# A minibinder for an Asp23/Gls24 family protein

The target is an envelope stress response protein of the Asp23/Gls24 family, from Actinomycetes.

Target sequence: MLLDDDGAADTVAGIARAVPGVTGLHTGMFGEVATYLPGRSVPGVRITDDRIDVHISVAAGTAVRGTAAAVRAAVGAEFPGTDVDVTVEDVTSPQVPDIDSETDQLEEDR

The site centred on the target's strand edge from V84 to V91, where valines mix with acidic D85, E89 and D90. Nearby lay a target helix carrying V64, R65, A68 and R72, and a loop carrying M29 and F30.

The starting 77-residue binder: MIEIVMKLRANEKAKKRVEEFFELGKKYGIHVAALDDDDETFILRIYIDEKKLSKKDLKKALKKTEEFLKKLIKEQN

The binder's second strand paired with the target's edge, and its first helix rested alongside. Nothing was tested at the bench: all structures and binding outcomes here were computed. Mutation positions always refer to the binder.

## The paired strand and its surroundings

The first design, A to Y at position 33, was predicted to impair binding severely. The alanine had rested against target E89, and with tyrosine the binder could not be placed reliably. The ring probably needed more room than the site offered.

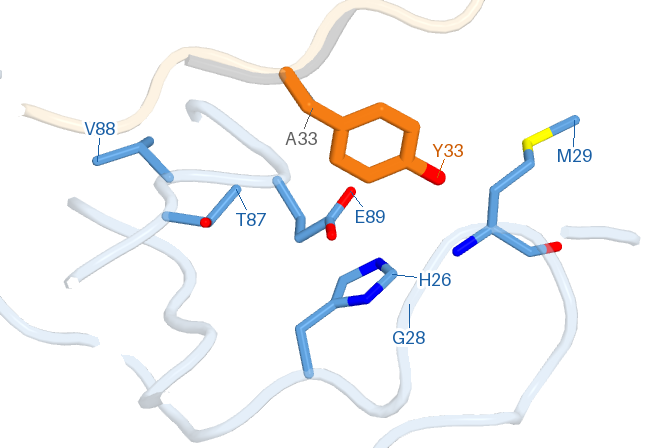
A to Y at position 33, overlaid on the earlier pose near target M29 and E89, with the old side chain gray, the new one orange and target residues blue. Here and below, any dashes link polar atoms that lie close in one sampled model; a bond that most other predictions lack is treated as absent in the text.

Combining F to Y at position 22 with D to I at position 36 sharply reduced predicted binding. Binder F22 had covered target V88 through V91, while binder D36 had formed salt bridges with target R65 and R72. No trustworthy pose emerged, so the added hydroxyl, the lost charge or isoleucine's branched shape could each have been responsible.

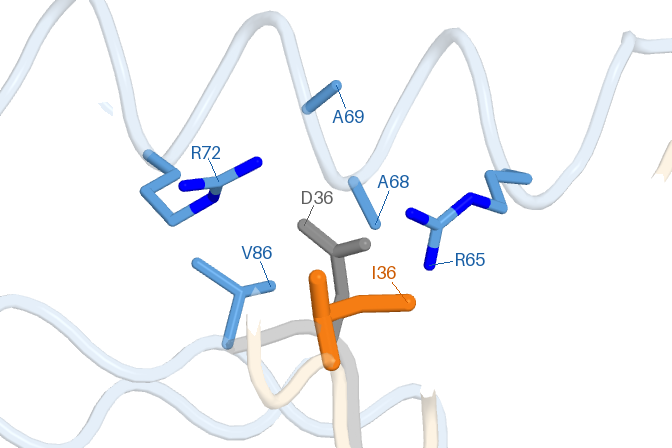
D to I at position 36, overlaid on the earlier pose near target R65, A68 and R72.

With V to Y at position 32 and A to Q at position 34, predicted binding was greatly reduced. Binder V32 had only grazed the target, and binder A34 had shared a backbone hydrogen bond with target V88. Larger side chains may have disturbed the strand pairing, but the modelled complex was too uncertain to tell.

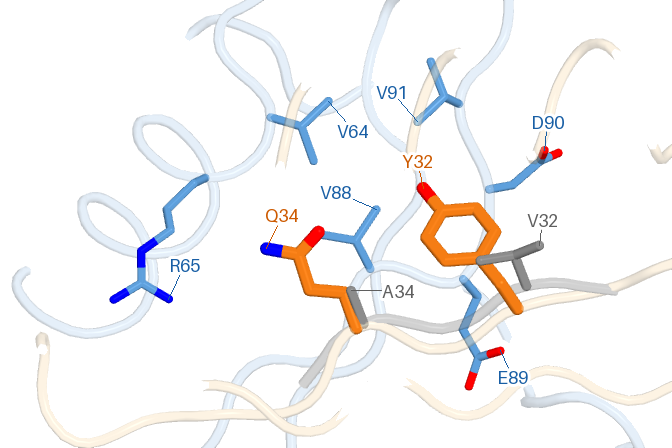
V to Y at position 32 and A to Q at position 34, overlaid on the earlier pose near target V64, V88 and E89.

Changing L to Y at position 35 was predicted to impair binding badly. Leucine had lain against target D85, and the tyrosine variant found no convincing placement, perhaps because a rigid ring fitted poorly there. The starting design remained the current lead.

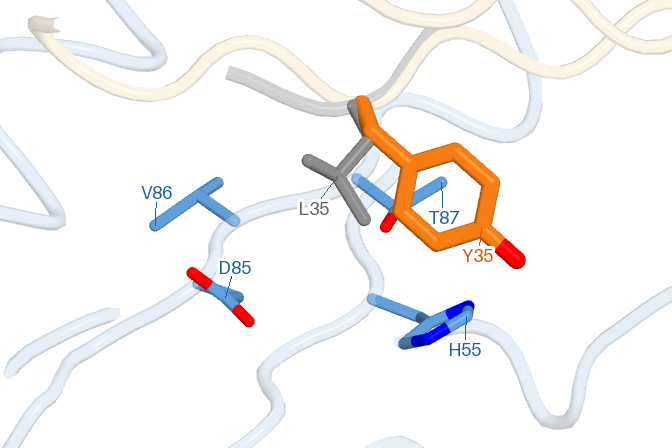
L to Y at position 35, beside target D85 and T87.

## Around the target's charged side chains

The mutation D to R at position 37 greatly improved predicted binding. Aspartate had hardly reached target R72 and D85, whereas arginine lay against D85 and formed a salt bridge with it. Facing an acid with a base plausibly outweighed the new proximity to target R51. Elsewhere, binder E19 gained contact with target A63 and the V64 backbone, while binder E23 lost its hydrogen bonds to target S93. This design became the current lead.

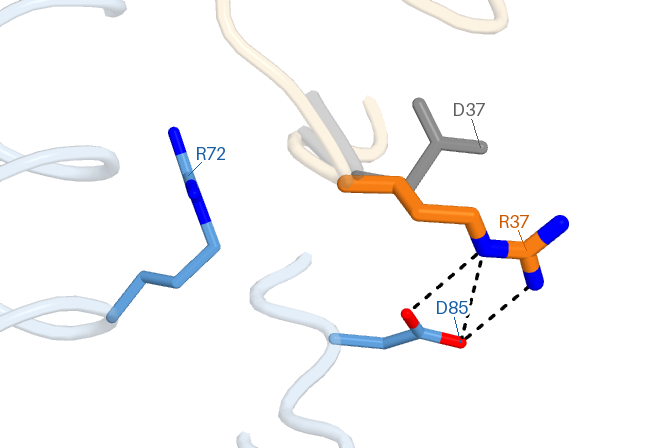
D to R at position 37, with target R72 and D85.

On that background, K to M at position 15 improved predicted binding. Both side chains touched target R65, but lysine had brought a positive charge close to it. Methionine, long and neutral, likely kept the packing without the repulsion. The current lead now carried M15 and R37.

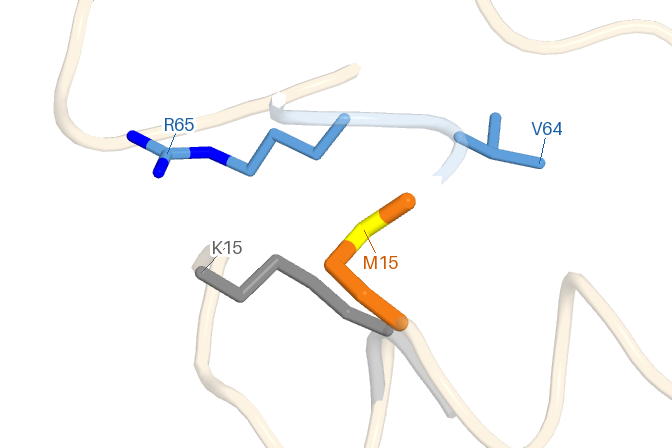
K to M at position 15, next to target V64 and R65.

The next design paired D to E at position 36 with Y to K at position 47, and predicted binding was reduced. Glutamate kept the salt bridge to target R72 and added one to R65, which the current lead's D36 no longer made. Lysine, however, touched only target M29, where tyrosine had also covered F30. Losing that aromatic packing may have been the cost, though neither mutation was tried alone.

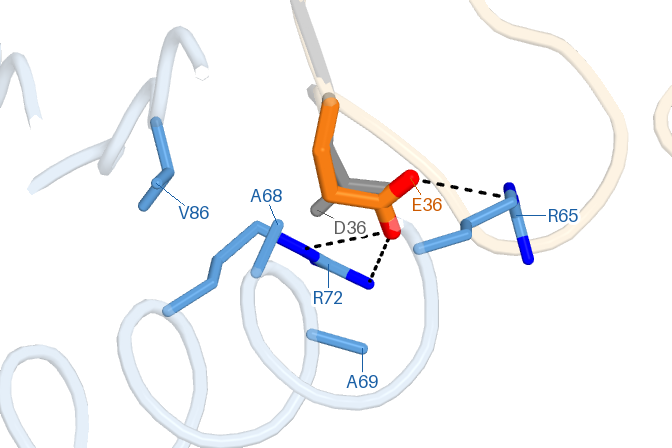
D to E at position 36, among target R65, A68 and R72.

Together, V to S at position 32 and A to I at position 33 were predicted to impair binding heavily. In the current lead, both original residues only brushed the target strand, and the variant had no dependable pose. As with tyrosine, bulk at position 33 was a suspect, although serine may also have weakened the binder's strand.

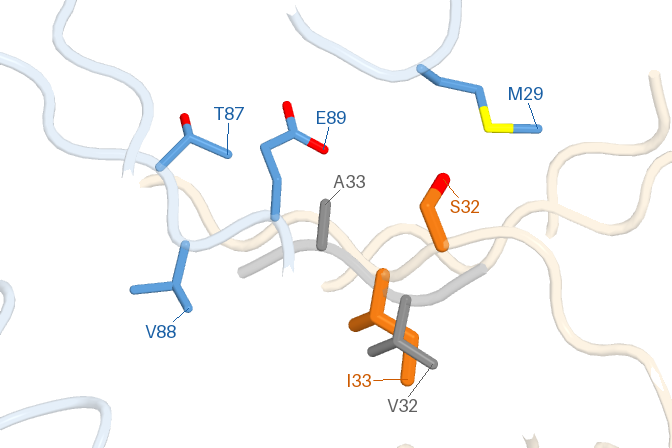
V to S at position 32 and A to I at position 33, overlaid on the earlier pose near target T87, V88 and E89.

Mutating A to R at position 10 reduced predicted binding. This loop position still touched target R65, but now set one positive charge beside another, probably recreating the kind of repulsion removed at position 15. Binder E19 also lost contact with target A63.

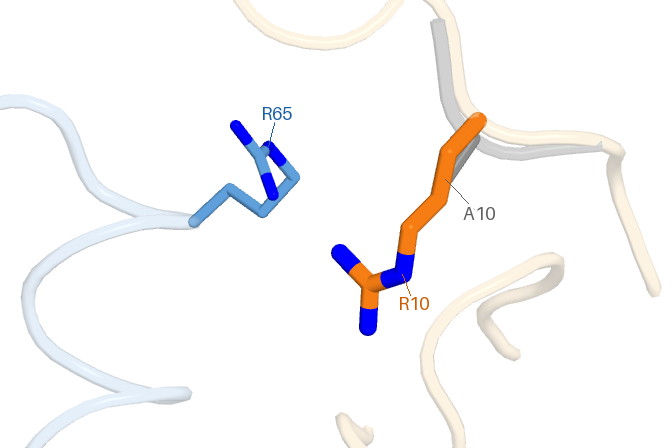
A to R at position 10, beside target R65.

## The binder's first helix

After E to I at position 23, predicted binding was essentially unchanged. Either side chain rested on target V91, and a new salt bridge between binder K27 and target D98 brought no evident benefit. The current lead kept its glutamate.

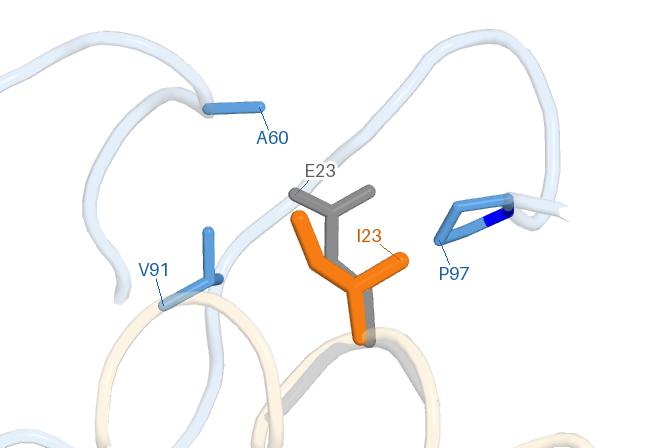
E to I at position 23, with the old binder overlaid on the new pose near target A60, V91 and P97.

A design with E to Y at position 19 was predicted to impair binding. Glutamate had touched target A63 and V64 and hydrogen bonded to the V64 backbone. Tyrosine spread across target V64, R65, V88 and V91 but gave up that bond, and binder H31 stopped packing against target E89. The broader contact apparently did not repay those losses.

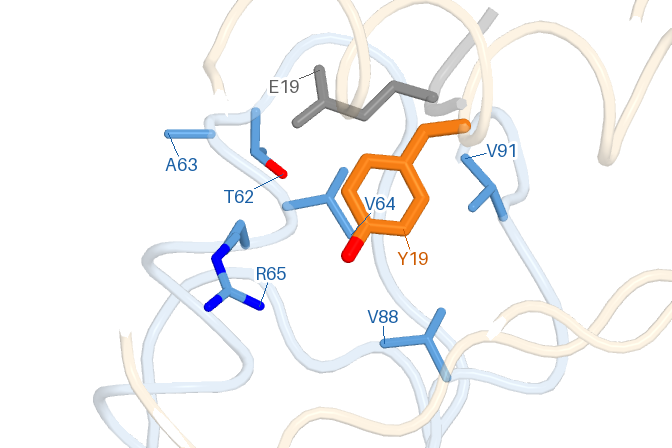
E to Y at position 19, among target A63, V64, R65, V88 and V91.

## Along the target's strand edge

Making R to E at position 37 along with D to E at position 38 left predicted binding about the same. Position 37 lost its salt bridge to target D85, but also its like-charge encounter with target R51. Meanwhile, binder E38 took over from binder D39 in pairing with target R72. These exchanges may have balanced out, and neither mutation was carried forward.

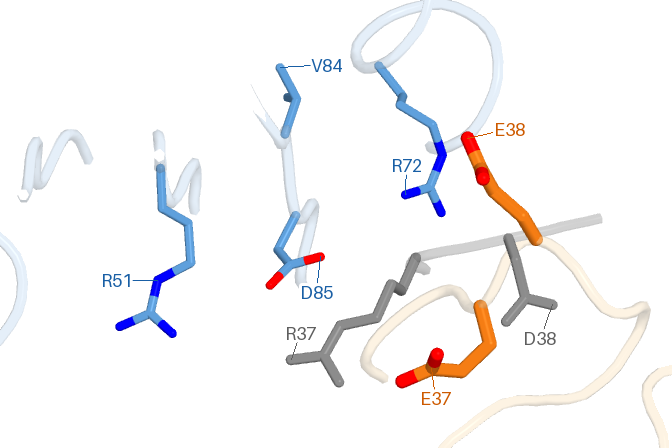
R to E at position 37 and D to E at position 38, with target R51, R72 and D85.

For A to S at position 34, predicted binding was effectively unchanged. Serine, only slightly larger, preserved the backbone hydrogen bond to target V88 and added no contact. Alanine stayed in the current lead.

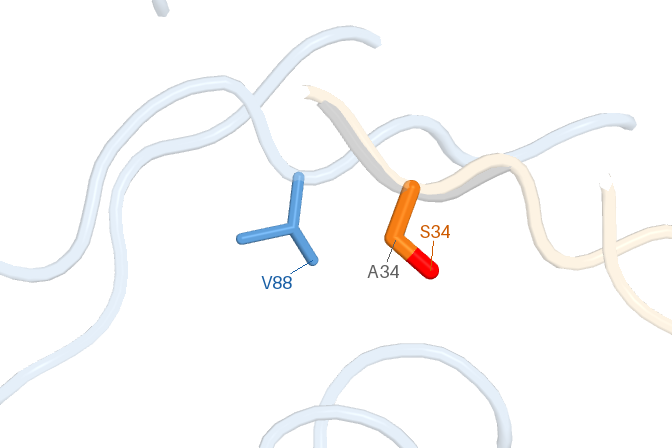
A to S at position 34, opposite target V88.

The change of F to Q at position 22 reduced predicted binding steeply. Phenylalanine had lain across target V88, D90 and V91. Glutamine hydrogen bonded to the V88 backbone but packed only against V91, and binder E19 lost touch with target A63. A flexible amide was probably a poor substitute for a ring over these valines.

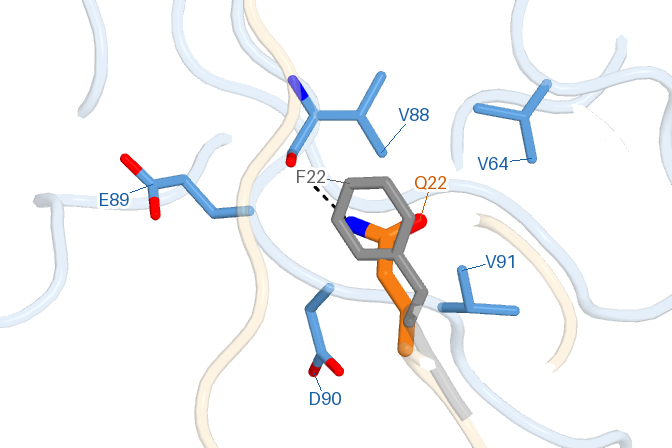
F to Q at position 22, near target V88, D90 and V91.

Applied this time to the lead carrying M15 and R37, L to Y at position 35 greatly reduced predicted binding. Tyrosine kept leucine's contact with target D85 and even added a hydrogen bond to it, while binder E19 slipped off target A63. These contacts did not explain so large a drop.

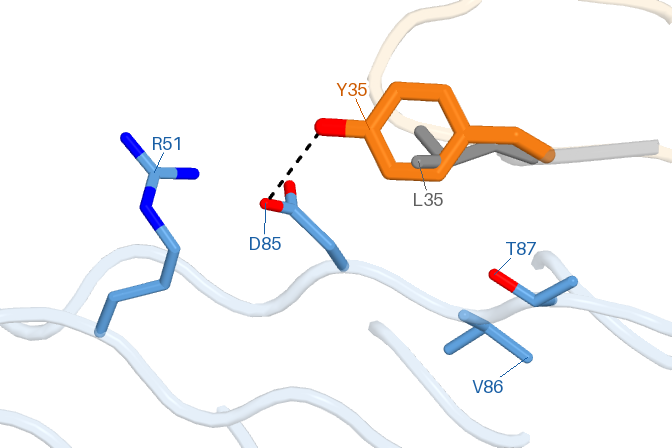
L to Y at position 35, with target R51, D85 and T87.

## Between the target's helix and strand

Pairing E to D at position 19 with D to F at position 36 was predicted to improve binding substantially. The shorter acid kept glutamate's contacts with target A63 and V64. Phenylalanine gave up the salt bridge to target R72, kept the backbone bond to V86, and extended the packing from A68 to V64 and R65.

Binder F22 also reached target V64, and the backbones of binder A10 and R37 gained hydrogen bonds to target R65 and R72, respectively. Binder K26 lost its bond to the target's V91 backbone. Burying a ring against the helix was a plausible source of the gain, but the mutations were never separated. Both entered the current lead.

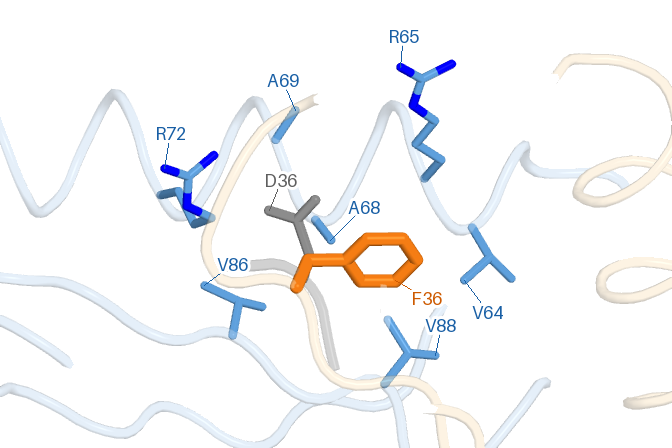
D to F at position 36, among target V64, R65, A68 and V86.

From there, A to L at position 34 reduced predicted binding. The backbone bond to target V88 survived, but binder D19 lost its hydrogen bond to target V64, and binder F22 traded contact with target V64 for E89. Although binder K26 regained its bond to target V91, leucine seemed to nudge the binder's helix aside where alanine and serine had fitted.

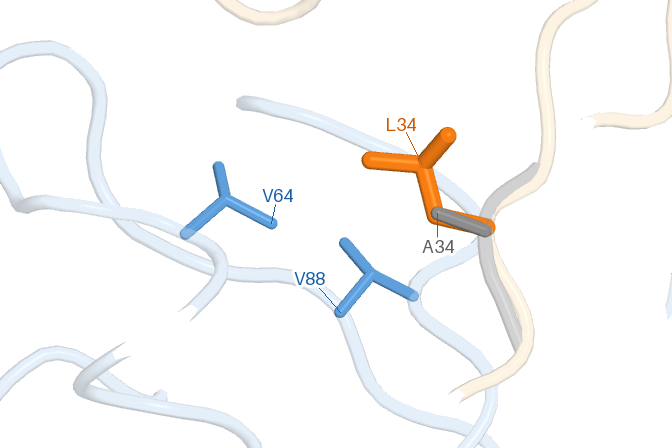
A to L at position 34, near target V64 and V88.

## The interface as a whole

The best design overall carried K to M at position 15, E to D at position 19, D to F at position 36 and D to R at position 37. Its predicted binding was greatly improved over the start, and its interface was modelled with confidence.

Final sequence: MIEIVMKLRANEKAMKRVDEFFELGKKYGIHVAALFRDDETFILRIYIDEKKLSKKDLKKALKKTEEFLKKLIKEQN

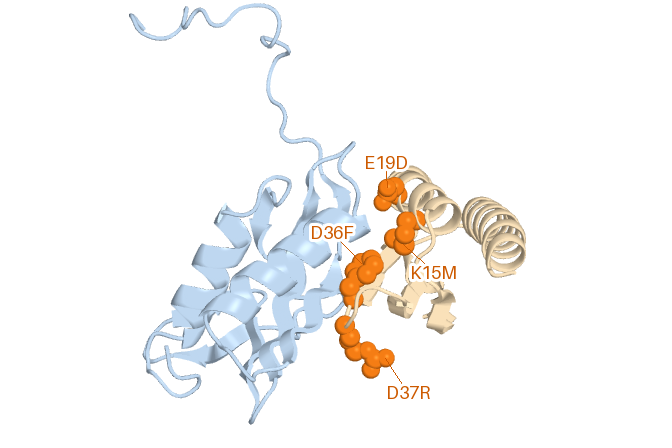
The final complex, with the target pale blue, the binder pale orange and side chains that differ from the start as orange spheres.

The predictions favored a binder strand paired to target V88 and V86 through the backbone at positions 34 and 36, with alanine at 33, a small residue at 34 and leucine rather than tyrosine at 35. Around it, they favored phenylalanine at 22 over the target's valines, and phenylalanine at 36 together with aspartate at 19 against the target's helix. Tyrosine at 47, on target M29 and F30, also appeared worth keeping.

Near target R65, the predictions preferred neutral side chains at positions 10 and 15. Arginine at 37 suited the area around target D85, although glutamates at both 37 and 38 did about as well. The changes to avoid were positive charge beside target R65, bulk at positions 33 to 35, tyrosine at 19 and a polar replacement for the ring at 22.